Side-chain changes in a minibinder against a GNAT family acetyltransferase

The binder covers a surface where a largely nonpolar helix of the target lies beside several strands and their adjoining loops. The target is a GNAT family acetyltransferase from Gammaproteobacteria, and the binder is an 83-residue helical protein. All structures here are modeled, so every effect on binding is a prediction and none is a measurement.

Target sequence: MYRIEQLSKHHQRGKFDCGEPALNTFLQKYANQQQKRHLSRVYVALDDQAQVVGFYSLSATSIEFESAPQHLKRNLAPYPIPAVLIGRLAIDKGQQGQGVGRYLLAHALAKTKQAMGIVGMVAIVVDAKNIEAVSFYRRFGFELFREDGLRLFYPTIALTESH

Starting binder sequence: EKIDFKKYESAKVLKKLFKKDPKKFFEVAEQLIEEPDKDNKKAIIQAGKVVKELLKETKKFKKKLIKLAAKLVVVLIFLLDDQ

The binder's fifth helix supplies most of the starting contacts, running from the target's Y79 and P82 across the strands to the helix bearing K111 through V119. Each design is made from the running best, initially the starting binder, and compared with it.

The first design is K71T+L80H. The binder's K71 rests against the target's L39, and L80, in the loop after the fifth helix, lies on the target's Q114. This variant is predicted to lose affinity. No reliable binding pose emerges, and the loss cannot be assigned to either change alone.

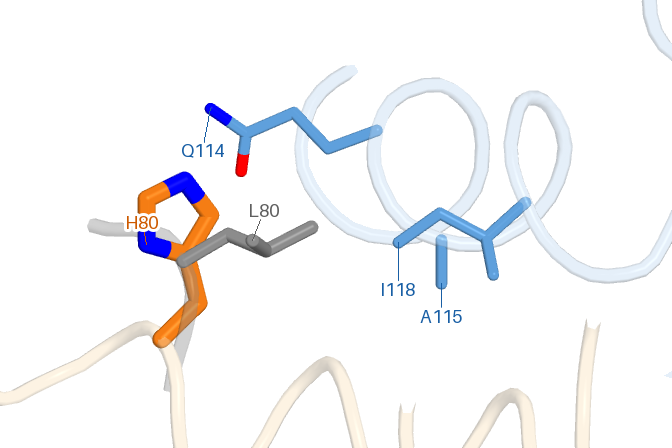
L80H is shown near the target's Q114, A115 and I118, with the old side chain in gray, the new one in orange and target residues in blue. Here and below, any dashes link polar atoms that lie close in one sampled model; the description keeps to bonds found in a majority of the models.

I66L alters a fifth-helix residue that contacts the target's Y79, P80 and P82. In this variant, predicted recognition of the target is about equal to that of the running best. Leucine keeps Y79 and P82 but lets go of P80, suggesting that this ring-rich patch accepts either aliphatic shape. The change is not kept.

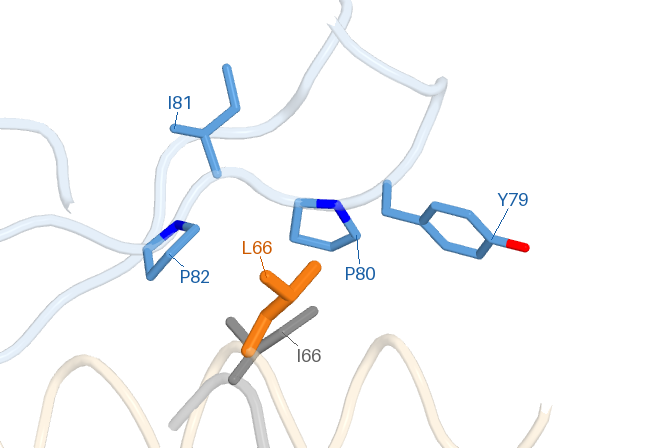
I66L is shown with the target's Y79, P80, I81 and P82.

L80E puts a carboxylate in place of the binder's leucine against the target's Q114. Predicted binding goes down, and the model cannot place the binder with confidence. Leucine probably covers nonpolar surface on the target helix, where a charged group would give up water for little return.

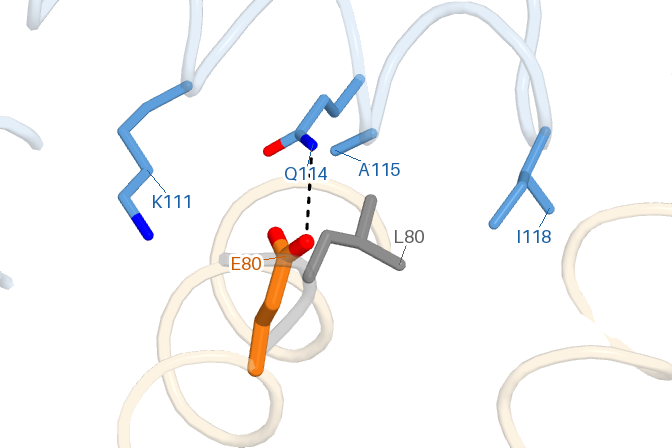
L80E is shown with the target's K111, Q114, A115 and I118.

I45K changes a residue in the binder's fourth helix that meets the target's I118. The model indicates essentially unaltered binding. Lysine still touches I118, plausibly through its hydrocarbon stem, and the binder's D81 gains a contact with the target's Y43. Isoleucine stays in the running best.

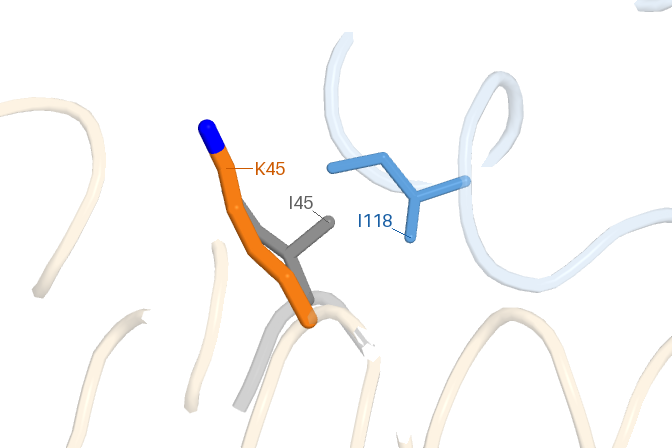
I45K is shown beside the target's I118.

L76N replaces a fifth-helix leucine lying against the target's A115 and I118. Given this change, the model would expect diminished binding, and it finds no dependable pose. A short, polar amide is probably a poor partner for these two nonpolar side chains, and asparagine also favors helices less than leucine does.

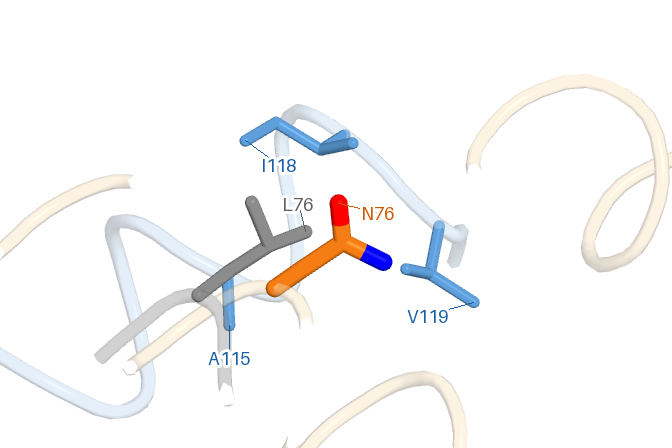
L76N is shown with the target's A115, I118 and V119.

D81I alters a binder loop residue that leans on the target's K111. It would seem from the model that affinity stays about where it was. Isoleucine touches both K111 and H107 of the target, so added packing may offset the loss of a negative charge near the lysine. The change is set aside.

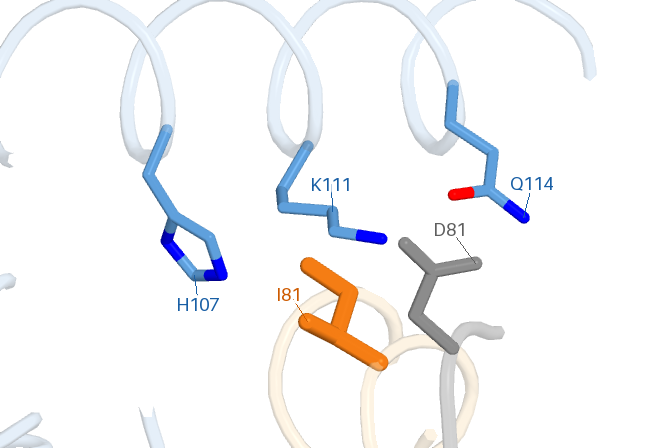
D81I is shown with the target's H107, K111 and Q114.

In I77S+D82N, the binder's I77 starts out among the target's Y43, L58, K111 and T112, while D82 has no consistent partner. The variant is predicted to gain affinity and becomes the running best. S77 retains only K111, N82 grazes that same lysine, and the binder's V73 now reaches the target's M116. A smaller residue at 77 may let the helix settle closer, although neither change is tested alone.

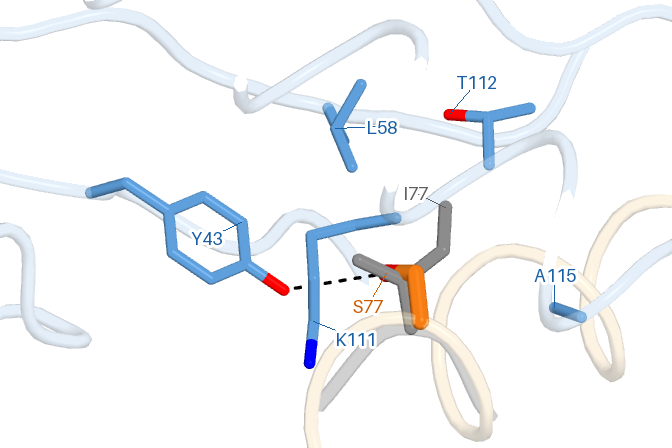
I77S is shown with the target's Y43, L58, K111, T112 and A115.

K63E reverses the charge of a fifth-helix residue that, in the new running best, lies against the target's P80. Modeled recognition is roughly the same as before. Glutamate only brushes P80, and the binder's S77 gains a hydrogen bond to the backbone of the target's K111. The sign of the charge at 63 seems to matter little, and the change is dropped.

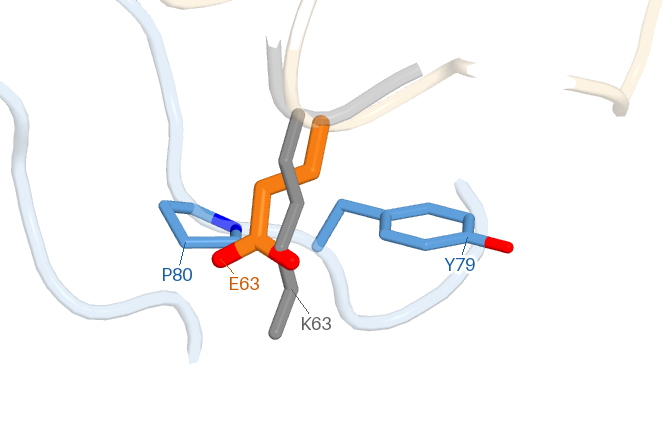
K63E is shown with the target's Y79 and P80.

V73I adds one methylene group to a binder residue surrounded by the target's V84, A115, M116, V119 and V122. Predicted binding goes down sharply. Isoleucine keeps four of these partners but loses M116. The likely explanation is that valine already fills this hydrophobic pocket, and extra bulk pushes the helix off its seat.

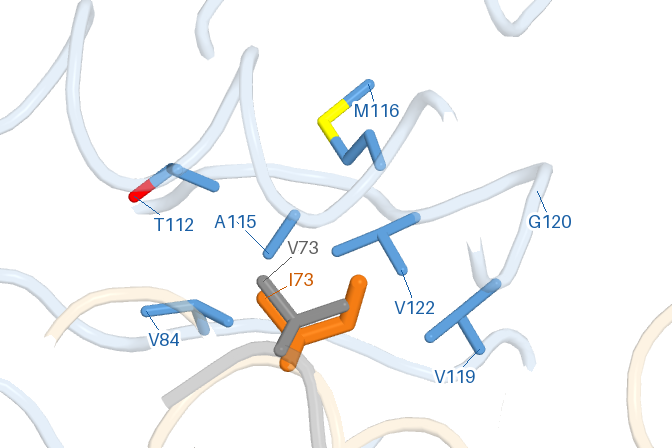
V73I is shown with the target's V84, T112, A115, M116, V119, G120 and V122.

L76H+L80Y replaces two binder leucines. L76 contacts the target's A115 and I118, while L80 now lies on Q114 and I118 and hydrogen-bonds to K111 through a backbone group. The model reports severely impaired binding and no credible pose. Rigid, partly polar rings may fit this helix face badly, which agrees with the earlier replacements at both positions, but their separate effects are unknown.

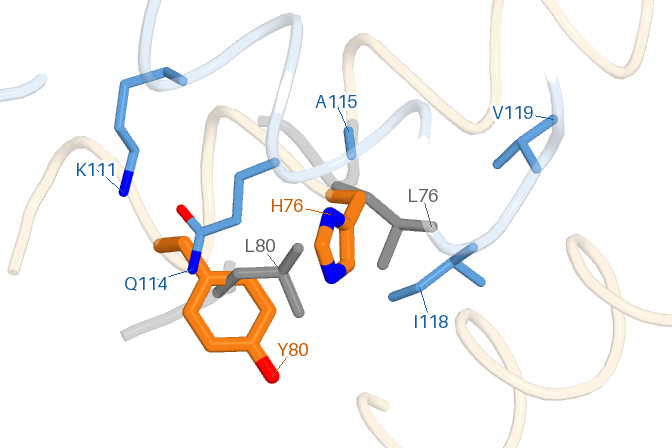
L76H+L80Y, overlaid on the earlier design's pose, is shown with the target's K111, Q114, A115, I118 and V119.

V74S+D81L changes the binder's V74, seated on the target's R41, S59, A60 and V84, and D81, which now has a backbone hydrogen bond with the target's Q114. The model would expect greatly diminished binding, and the binder's placement becomes uncertain. Lost nonpolar packing at 74 is a plausible cause, since 81 tolerated isoleucine earlier. That was in a different background, however, and D81L may contribute.

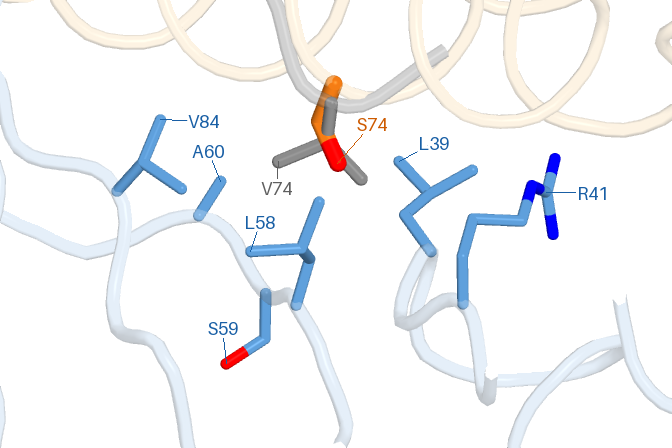
V74S, overlaid on the earlier design's pose, is shown with the target's L39, R41, L58, S59, A60 and V84.

V75Q lengthens a fifth-helix residue that only skims the target's R41. It would seem to leave predicted affinity much where it was. Glutamine hydrogen-bonds to R41, and the binder's S77 bonds to the backbone of the target's K111. Such bonds may do little more than replace those made with water, and the change is not retained.

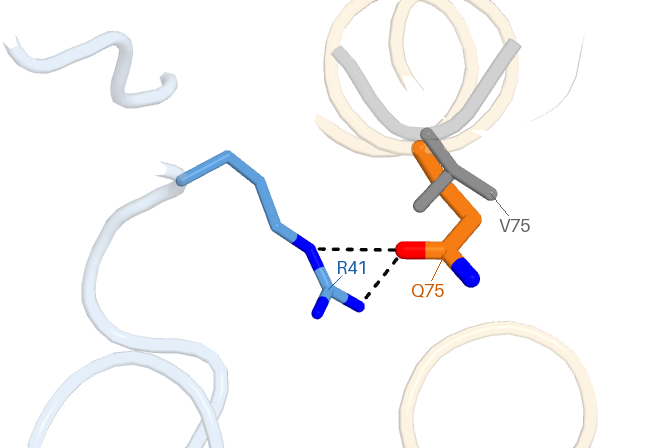
V75Q is shown beside the target's R41.

E34D+V75A shortens the binder's E34, a third-helix residue without a regular target contact, along with V75 at the edge of the target's R41. The variant is predicted to keep about the same affinity. D34 meets the target's H38 through packing and a backbone hydrogen bond, while A75 loses touch with the target. Elsewhere, the binder's I33 gains a backbone hydrogen bond with the target's R41, and V73 reaches the target's T112. These additions bring no evident benefit, and the running best stands.

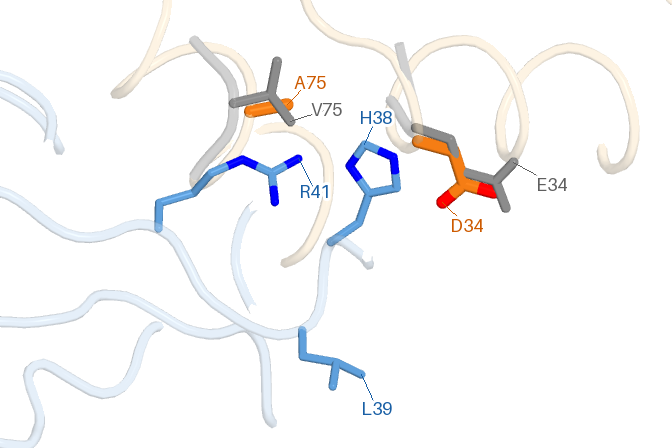
E34D+V75A is shown with the target's H38, L39 and R41.

K63V places a small nonpolar residue where the binder's lysine meets the target's P80. Predicted recognition is improved over the running best, and the change is carried forward. Valine makes only light contact with the target's Y79 and P80. An uncharged side chain may suit these rings better than lysine or glutamate, though such faint contacts do not fully explain the gain.

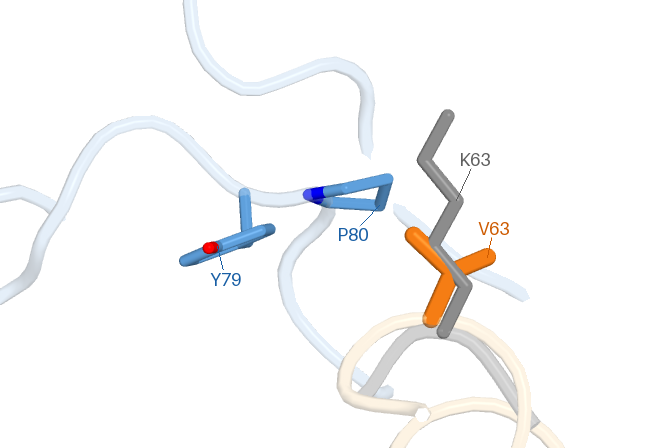
K63V is shown with the target's Y79 and P80.

E30N+P36N alters the binder's E30, in the third helix and without a steady partner, and P36, a loop residue just within reach of the target's R41. Predicted binding goes up, and both changes are kept. N30 remains out of contact, whereas N36 sits more fully against R41. Replacing proline may free the loop to approach the arginine, but an indirect effect of E30N cannot be excluded.

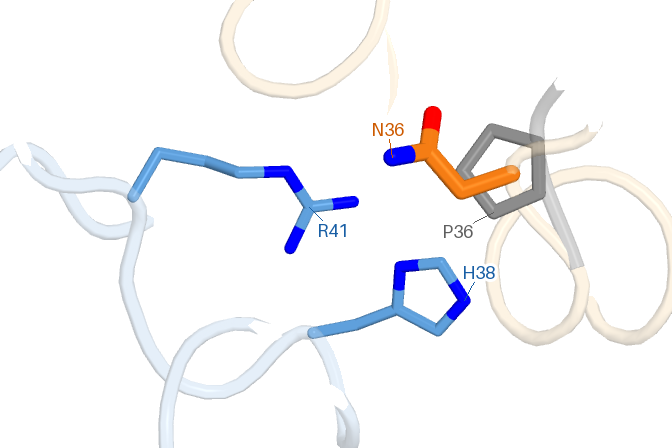
P36N is shown with the target's H38 and R41.

This last design is the best overall. It carries E30N+P36N+K63V+I77S+D82N, has a confidently modeled interface, and is predicted to bind far better than the starting binder.

Final binder sequence: EKIDFKKYESAKVLKKLFKKDPKKFFEVANQLIEENDKDNKKAIIQAGKVVKELLKETKKFKVKLIKLAAKLVVVLSFLLDNQ

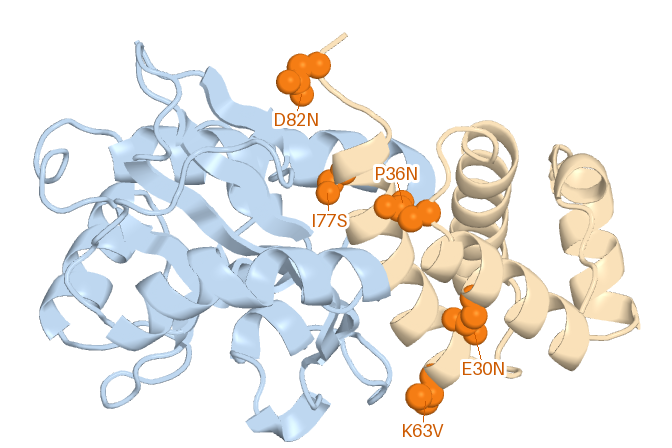
The final complex is shown with the target in pale blue, the binder in pale orange and the side chains that differ from the start as orange spheres.

For this target, the predictions favor a helix with closely fitted nonpolar side chains at its center. Binder position 73 suits valine in the pocket formed by the target's V84, A115, M116, V119 and V122, where even isoleucine appears too large. Leucines at 76 and 80 suit the target helix around Q114 and I118, and valine at 74 is best retained over the strands. The models argue against asparagine at 76 and glutamate at 80 and, from paired changes only, against rings at either position or serine at 74.

Around this core, the predictions favor serine at 77 together with asparagine at 82 beside the target's K111, valine at 63 and an aliphatic residue at 66 near its Y79 and P80, and asparagine at 36 against its R41, paired with asparagine at 30. Binder positions 34, 45, 75 and 81 appear more permissive, and extra contacts or hydrogen bonds there do not by themselves raise predicted affinity.